Designing an antibody Fv against a Pseudomonas ArsR family regulator

The starting design, an antibody Fv of 221 residues, has no settled position on its target, an ArsR family transcriptional regulator from Pseudomonas. All structures here are modeled, and every effect on binding is a prediction drawn from them, not a measurement.

Target: MPLDLDEIIKALSHPVRRDILHWLKDPAVEFPDQYHSTEHGVCAGQIDQRCGLSQSTVSAHLATLQRAGLVSSQKIGQWHFFQRNEATIQAFLTQMSEEL

Starting design: VH: EVKLHQSGAELVNPGASVKISCKAPGYDITKSAMEWVKQRPGHGLEWIGEIAAGNGKTNYNEKFKDKATFTADTSSNTAYMQLSSLTSDDSAVYYCAKGGMRYWGQGTTVTVSS VL: DIELTQSPSSMYASLGERVTITCKASQDISDFLNWFQQKPGKSPKTLIYHAKKLKDGVPSRFSGSGSGQDYSLIISSLEFEDMGIYYCLQAYNFPLTFGGGTKLELK

A model of the two together, with the target as the first chain:
């Protein structure tokens, strides 16, 4: 899939969204108290608590990251887990390194 | 190591209420949900529910939704569970737990007199 | 609610024996299963989370196995300090539910 560079750049323009991406690099270190294993990613509730923002605000940030393809989510049982989309992130970094 | 400290044992009359505290000195209670668990002899362990102190969201086991009420005070790093309309079935040890139940309080014995 | 059936409800074993305790869920819980140990007069202590992951500081003689609906806690060589009651817990769906417990006593 071709990258939507404008969408990615917009998603990266907010410091909260950059923080979320950074924390998702090493979920076991950054969310050590998550109830479930971090092998599927980080639950939205953990991100909410770490941000100190309302659920609706963090949901909007996660939706923005997901629309840009920077994160993916999956539902297992009652829980929504978020992970970095490393393929998209790597492709973006490679393209920026070549063009800038 | 996280240490959770619960309030002391309670002897109470039927119909009364009791409020159990759970303190987490040196541990930010907003980092995970506080779980509450009931243990009676012969009934094992029962999950009462949880509170996410960071945003106040609660999840109750339907069995306990009219029995238990969770609150939290982030400034004192303390979670609370209130049990109302006590009966002899409420006599038990009650635990708080955090971090995916990796850290447990010492338990609070509640005895409802007959 | 998801029911967890532990077997056996109680057992005796000798020092050095391999002990296996089972937990069967009423539906697939996708490895969202934890194991706890409770010694008399003490709080429960986490041993295993996510079916197979050993909590830091827990001796390597403890291990978890299984998937889907069928899970086991294994103690490869029983030690005196391993006496107590063992519980499984599912965290796949609310309400969270515990198994009925397995009391482990030394012969």
């Amino acid at each position: 899939m071709p990258l939507d560079l404008d969408e990615i750049i917009k998603a990266l323009s907010h410091p909260v969204r950059r923080d979320i991406l950074h924390w998702l690099k090493d979920p076991a270190v950054e969310f050590p108290d998550q109830y479930h294993s971090t092998e599927h990613g980080v639950c939205a509730g953990q991100i909410d608590q770490r941000c100190g923002l309302s659920q609706s605000t963090v949901s909007a940030h996660l939706a923005t990251l997901q629309r840009a393809g920077l994160v993916s989510s999956q539902k297992i049982g009652q829980w929504h887990f978020f992970q970095r989309n490393e393929a998209t992130i790597q492709a973006f970094l490679t393209q920026m390194s070549e063009e800038l | 190591e996280v240490k959770l400290h619960q309030s002391g044992a309670e002897l109470v009359n039927p119909g009364a209420s009791v409020k159990i505290s759970c303190k987490a000195p040196g541990y930010d209670i907003t980092k995970s949900a506080m779980e509450w668990v009931k243990q009676r002899p012969g009934h094992g362990l029962e999950w009462i529910g949880e509170i996410a102190a960071g945003n106040g969201k609660t999840n109750y086991n339907e069995k306990f939704k009219d029995k238990a009420t969770f609150t939290a005070d982030t400034s004192s790093n303390t979670a609370y569970m209130q049990l109302s309309s006590l009966t002899s079935d409420d006599s038990a040890v009650y635990y708080c737990a955090k971090g995916g139940m990796r850290y447990w309080g010492q338990g609070t014995t509640v005895t409802v007199s007959s | 609610d998801i029911e967890l059936t532990q077997s056996p409800s109680s057992m005796y074993a000798s020092l050095g024996e391999r002990v296996t305790i089972t937990c069967k869920a009423s539906q697939d819980i996708s490895d969202f299963l934890n194991w706890f140990q409770q010694k008399p007069g003490k709080s429960p202590k986490t041993l295993i989370y996510h079916a197979k992951k050993l909590k830091d500081g827990v001796p390597s003689r403890f291990s978890g196995s299984g998937s889907g609906q069928d899970y086991s806690l294994i103690i490869s060589s029983l030690e005196f300090e391993d006496m107590g009651i063992y519980y499984c817990l599912q965290a796949y769906n609310f309400p969270l539910t515990f198994g009925g417990g397995t009391k482990l006593e030394l012969k």

H: and L: mark the binder's heavy and light chains, each numbered sequentially. Residues without a prefix belong to the target. Each variant is built on, and compared with, the baseline, the best design so far.

1. Does H:G54->K in CDR-H2 increase binding, decrease it or leave it unchanged? Prediction: Essentially unchanged. With either glycine or a long, positive lysine here, the binder finds no definite placement. The baseline stays.

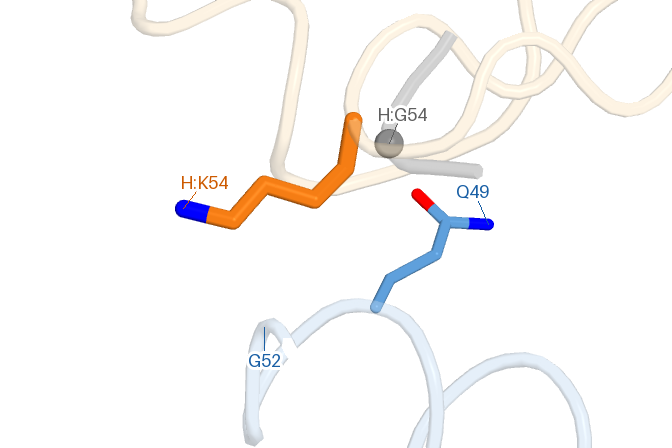
H:G54->K near target Q49 and G52, with the old side chain in gray, the new in orange and target residues in blue. Dashes in these pictures mark polar contacts in a single prediction; the discussion ignores those that don't recur across predictions.

2. How does H:Y27->R in CDR-H1 affect recognition of the target? Prediction: Recognition looks much the same. Trading an aromatic ring for a positive charge leaves the docking unresolved, and the mutation is dropped.

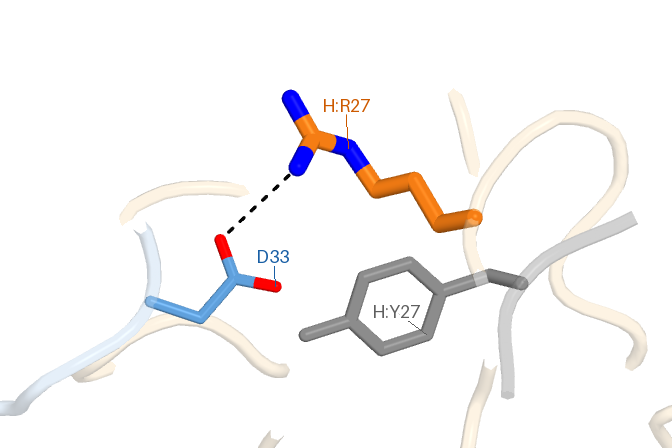
H:Y27->R near target D33.

3. Does binding go up, down or stay flat with H:I29->L in CDR-H1 plus L:A91->M and L:N93->Y in CDR-L3? Prediction: Up. A defined pose emerges. L:M91 rests against Y35 and hydrogen-bonds through its backbone to H36 and W79, L:Y93 lies against G77 and Q78, and H:L29 grazes Q49. A broad tyrosine may suit the exposed loop at G77, but this variant cannot apportion the credit. All three enter the baseline.

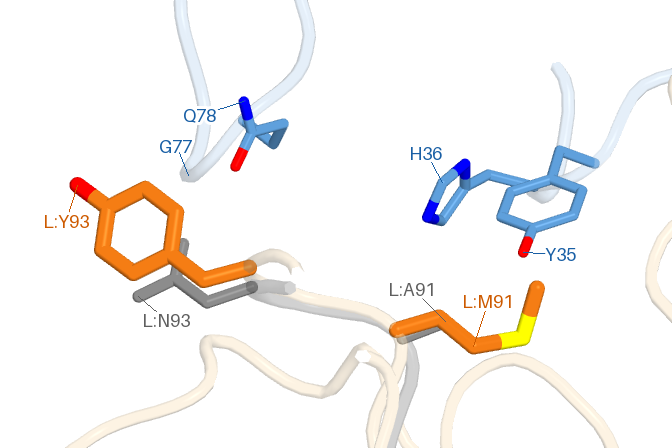
L:A91->M and L:N93->Y with target Y35, H36, G77 and Q78.

4. Is the H:Y27->H variant likely to bind more strongly? Prediction: No, it appears comparable. The tyrosine touches and hydrogen-bonds to D33, while the smaller histidine makes no lasting contact. H:R102 also loses its hydrogen bond to the P32 backbone. Neither link seems essential, and the baseline stays.

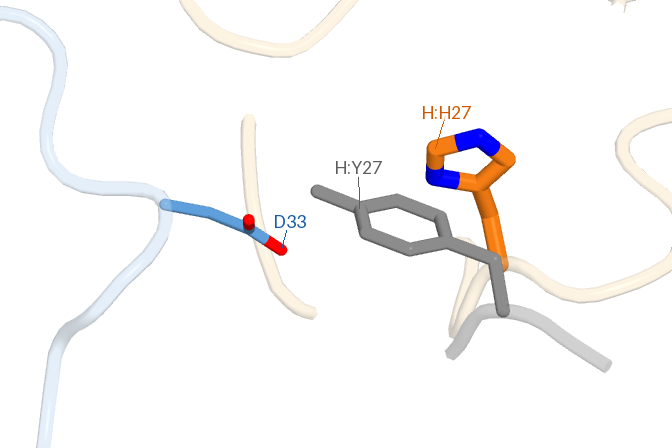
H:Y27->H near target D33.

5. If the binder carried L:F32->H in CDR-L1, would binding get stronger? Prediction: No, it would weaken sharply. The phenylalanine nestles among H36, I76, W79 and F81, and with histidine the pose becomes uncertain. This largely hydrophobic patch probably suits a nonpolar ring better than a polar one. L:F32 stays.

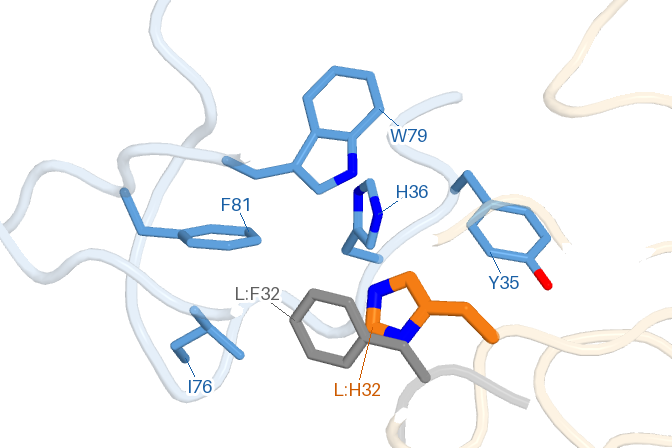
L:F32->H with target Y35, H36, I76, W79 and F81.

6. How does a variant with H:S32->L in CDR-H1, H:G99->I in CDR-H3 and L:F94->I in CDR-L3 compare with the baseline? Prediction: It binds far more weakly. In the baseline, H:S32 brushes D33, Q46 and Q49, H:G99 brushes D33, and L:F94 leans on Q78 and W79 with a backbone hydrogen bond to Q78. The variant has no reliable placement. Greasy bulk may crowd the acidic D33, but no single mutation can be blamed, and none is kept.

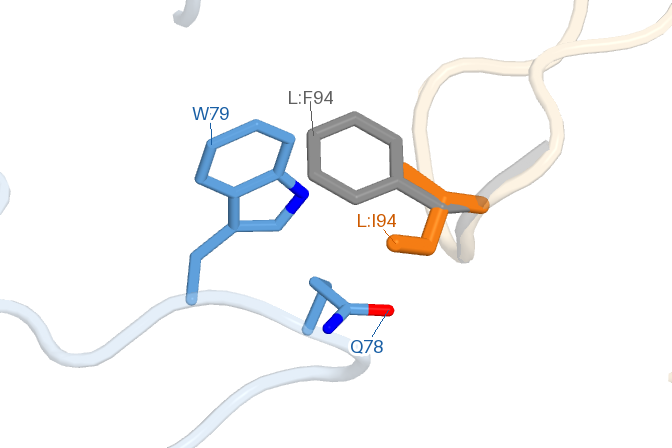
L:F94->I with target Q78 and W79, the variant laid onto the earlier design's pose.

7. Is binding increased, decreased or unchanged by the reversion L:M91->A? Prediction: About unchanged. Alanine keeps the contact with Y35 and the backbone bonds to H36 and W79, so the long side chain seems dispensable. Elsewhere, H:R102 lets go of P32 and L:K53 of S37. The baseline retains methionine.

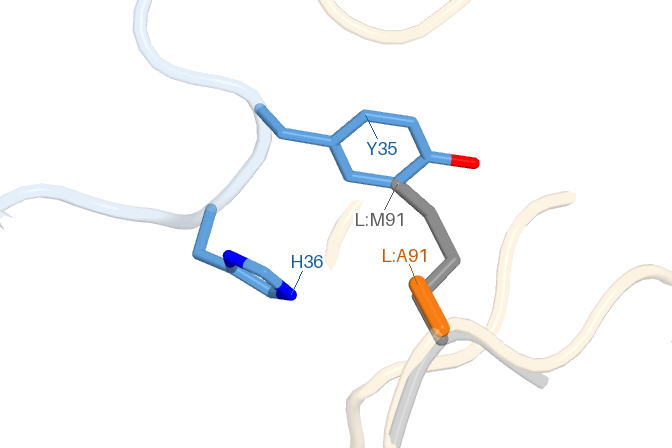
L:M91->A with target Y35 and H36.

8. What does L:Y92->S in CDR-L3 do to recognition? Prediction: Recognition suffers. The tyrosine covers I76 and G77 while its backbone hydrogen-bonds to the Q78 backbone and to W79. With serine, the binder no longer docks convincingly, suggesting that the ring's packing holds those bonds in place. L:Y92 stays.

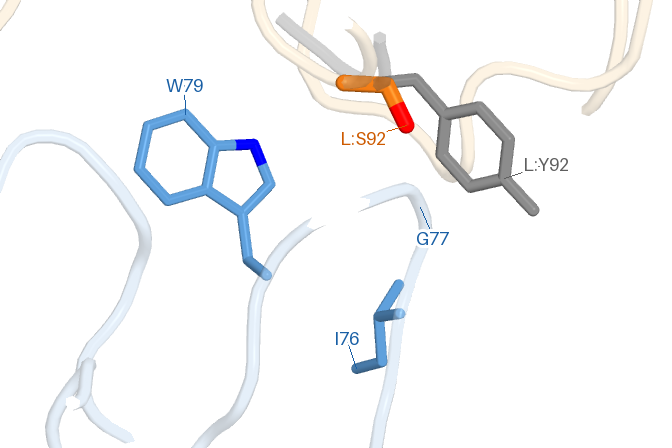
L:Y92->S with target I76, G77 and W79.

9. Up, down or flat: where does H:Y103->S in CDR-H3 take binding? Prediction: Flat. The tyrosine only skims D33, so little seems lost when serine falls out of contact. A new hydrogen bond from the H:A53 backbone to Q49 brings no clear gain, and the baseline stands.

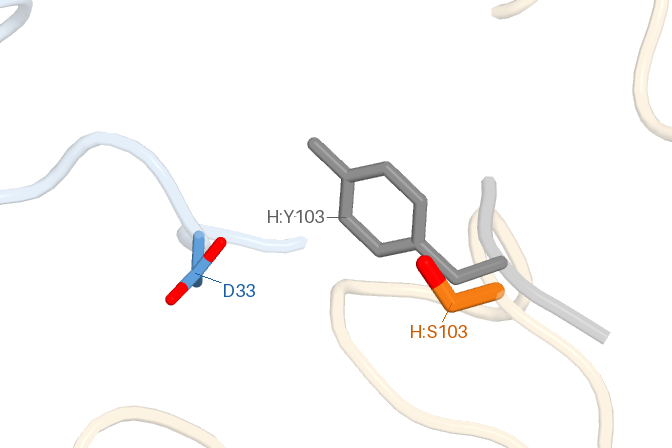
H:Y103->S near target D33.

10. Does a variant with H:N55->S and H:K57->V in CDR-H2 bind more strongly? Prediction: No, it appears comparable. Serine gives up asparagine's faint contact with D48, and valine grazes Q55 as lysine does. Both positions seem peripheral in this pose, and neither mutation is kept.

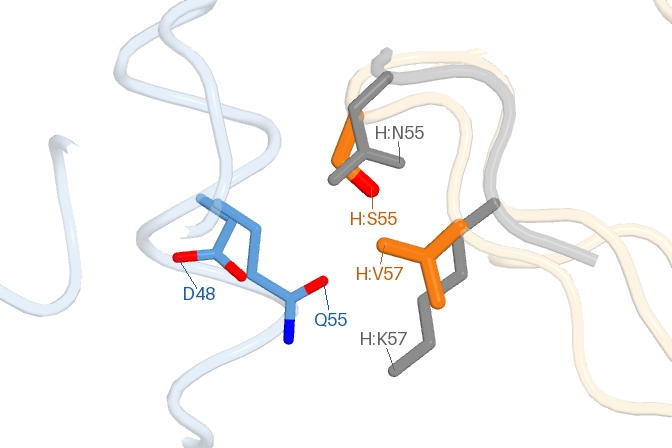
H:N55->S and H:K57->V with target D48 and Q55.

11. Would L:Y92->E strengthen binding? Prediction: No, it would weaken it. As with serine, the pose becomes doubtful once the ring over I76 and G77 is gone. A charged glutamate is a poor match for isoleucine, but the loss of the ring is the likelier common cause. Tyrosine remains.

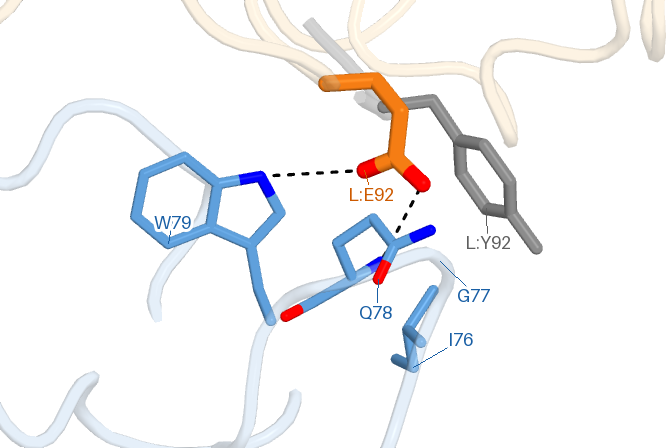
L:Y92->E with target I76, G77, Q78 and W79.

12. How does the L:F32->V variant bind relative to the baseline? Prediction: Much more weakly. Valine is hydrophobic but probably too short to span H36, I76, W79 and F81, and no stable placement is found. Together with the histidine result, this suggests a need for both size and nonpolar character. L:F32 stays.

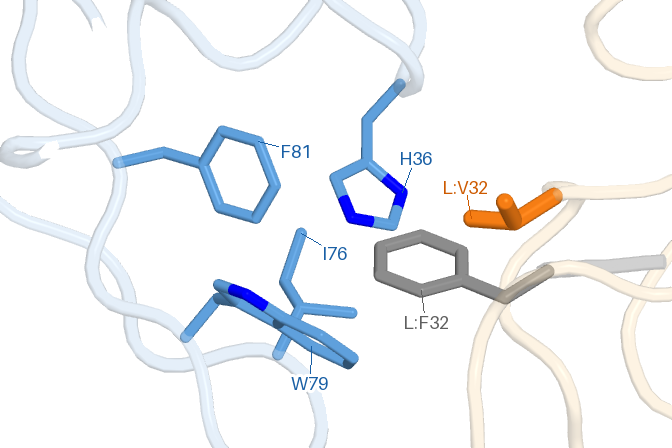
L:F32->V with target H36, I76, W79 and F81.

13. Do H:K57->V and L:M91->A together increase binding, decrease it or leave it unchanged? Prediction: Essentially unchanged. Valine again just reaches Q55, and alanine preserves the contact with Y35 and the backbone bonds to H36 and W79. Both positions appear tolerant, and the baseline holds.

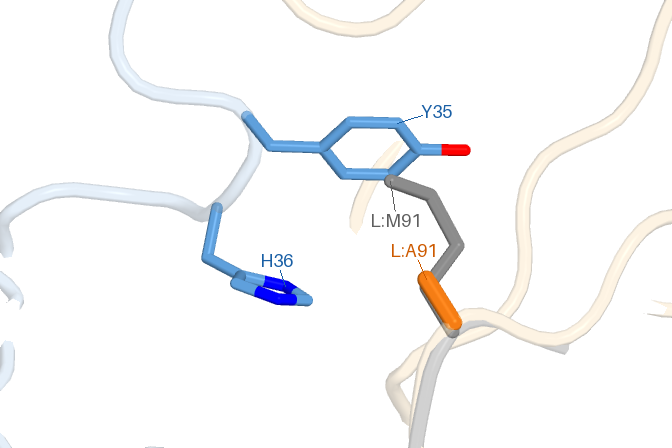
L:M91->A with target Y35 and H36.

14. What is the effect of H:A33->F in CDR-H1 on recognition? Prediction: Recognition improves. Alanine scarcely reaches Q49, whereas phenylalanine presses against Y35 and the helical residues G45, Q46 and Q49, apparently filling unused space. The H:K31 backbone gains a hydrogen bond to Q49, and H:S32 gains one to D33. Against this, H:K31 comes near the likewise positive R50, and H:Y27 stops resting on D33. The mutation joins the baseline.

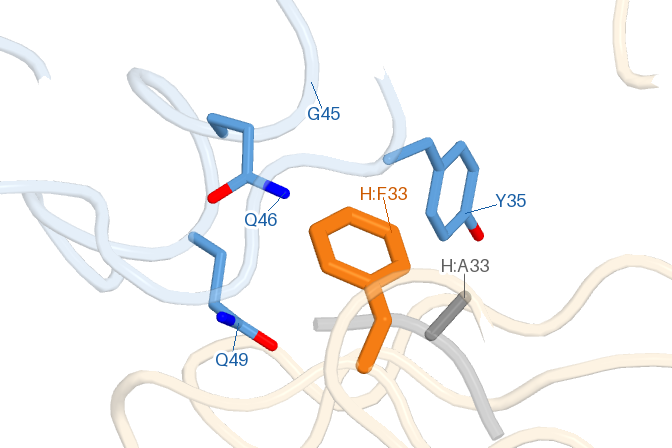
H:A33->F with target Y35, G45, Q46 and Q49.

15. Does the reversion H:L29->I send binding up, down or leave it flat? Prediction: Flat. Leucine has no persistent contact in this baseline, and isoleucine only brushes Q49. Hydrogen bonds from H:K31 to Q49, H:S32 to D33 and H:R102 to P32 vanish at no clear cost, and leucine stays. With both this reversion and L:M91->A neutral, L:Y93 is the likeliest source of the gain in variant 3, though it is never tested alone.

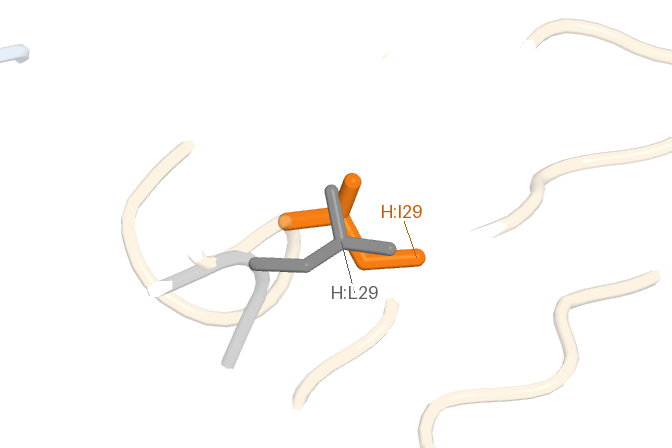
H:L29->I, with no target residue close enough to be drawn.

16. Is binding stronger with H:A52->S in CDR-H2 and L:H50->F in CDR-L2? Prediction: No, it appears far weaker. In the baseline, H:A52 sits against Q49 and L:H50 against S37, and the variant has no dependable pose. Phenylalanine may suit the polar loop around S37 poorly, or the added hydroxyl may disturb the fit at Q49. The two cannot be separated, and both are discarded.

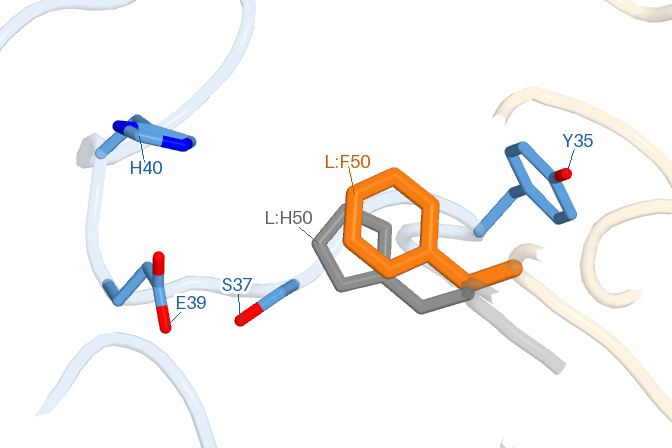
L:H50->F with target Y35, S37, E39 and H40.

17. If the binder carried H:M34->F in CDR-H1 and L:F94->L, would binding get stronger? Prediction: Yes, it would. Neither residue at H:34 holds a contact with the target, and L:L94 keeps phenylalanine's packing against Q78 and W79 and its backbone bond to Q78. Elsewhere, H:K31 meets E30 in a salt bridge, and the backbone bond to Q49 passes from H:K31 to H:L29. H:S32 loses its bond to D33, and H:F33 leaves G45. A reshaped CDR-H1 may explain the gain, but neither mutation is isolated. Both enter the baseline.

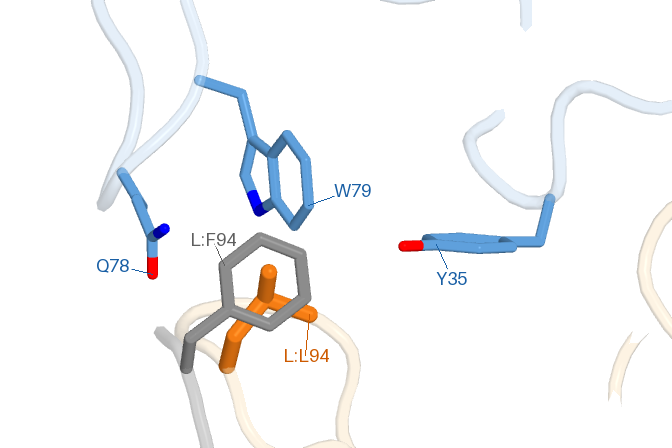
L:F94->L with target Y35, Q78 and W79.

18. How does the H:R102->F variant, altered in CDR-H3, bind compared with the baseline? Prediction: More tightly. Arginine's hydrogen bond to the P32 backbone goes, phenylalanine makes no lasting target contact, and L:M91 gains packing against H36. These contacts do not readily explain the improvement. The mutation is kept.

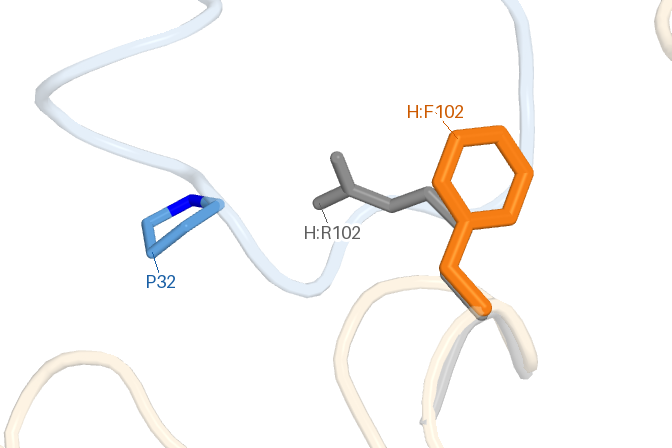
H:R102->F near target P32.

Variant 18 is the best design overall, with a well-defined modeled interface and far better predicted binding than the start. It carries H:I29->L, H:A33->F, H:M34->F, H:R102->F, L:A91->M, L:N93->Y and L:F94->L.

Final design: VH: EVKLHQSGAELVNPGASVKISCKAPGYDLTKSFFEWVKQRPGHGLEWIGEIAAGNGKTNYNEKFKDKATFTADTSSNTAYMQLSSLTSDDSAVYYCAKGGMFYWGQGTTVTVSS VL: DIELTQSPSSMYASLGERVTITCKASQDISDFLNWFQQKPGKSPKTLIYHAKKLKDGVPSRFSGSGSGQDYSLIISSLEFEDMGIYYCLQMYYLPLTFGGGTKLELK

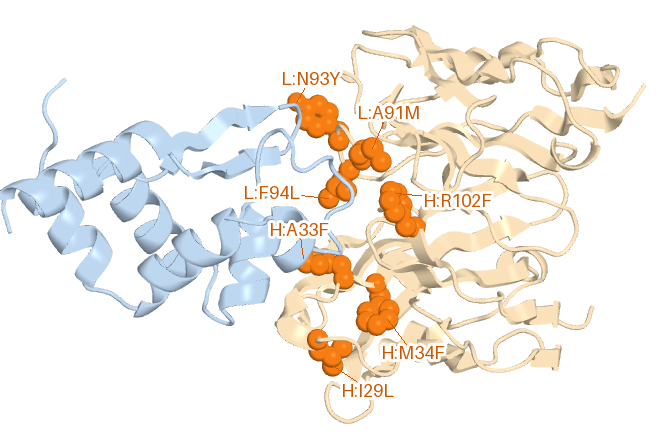
The whole final complex, with the target in pale blue, the binder in pale orange and side chains that differ from the start as orange spheres.

What does this target want from a binder? The predictions favor aromatic side chains at a few anchoring positions. On the light chain, these are a large nonpolar ring at L:32 against H36, I76, W79 and F81, tyrosine at L:92 over I76 and G77, and probably tyrosine at L:93. Backbone hydrogen bonds from CDR-L3 to H36, Q78 and W79 accompany this packing. L:91 accepts alanine or methionine, and L:94 phenylalanine or leucine.

On the heavy chain, the predictions favor phenylalanine at H:33, which ends up against D33, Q46 and Q49, and, for unclear reasons, at H:102. The final model also pairs H:K31 with E30, H:K98 with D33 and L:K53 with E39, and hydrogen-bonds H:E50 to Y35, though none of these binder positions is mutated to test its worth.

The models argue against shrinking L:32 or making it polar, and against replacing the L:92 ring with a small or acidic residue. They also counsel caution with bulk at H:32 and H:99, isoleucine at L:94, serine at H:52 and phenylalanine at L:50, which fare poorly in combinations. The mutations tried at H:27, H:55, H:57 and H:103 make little predicted difference.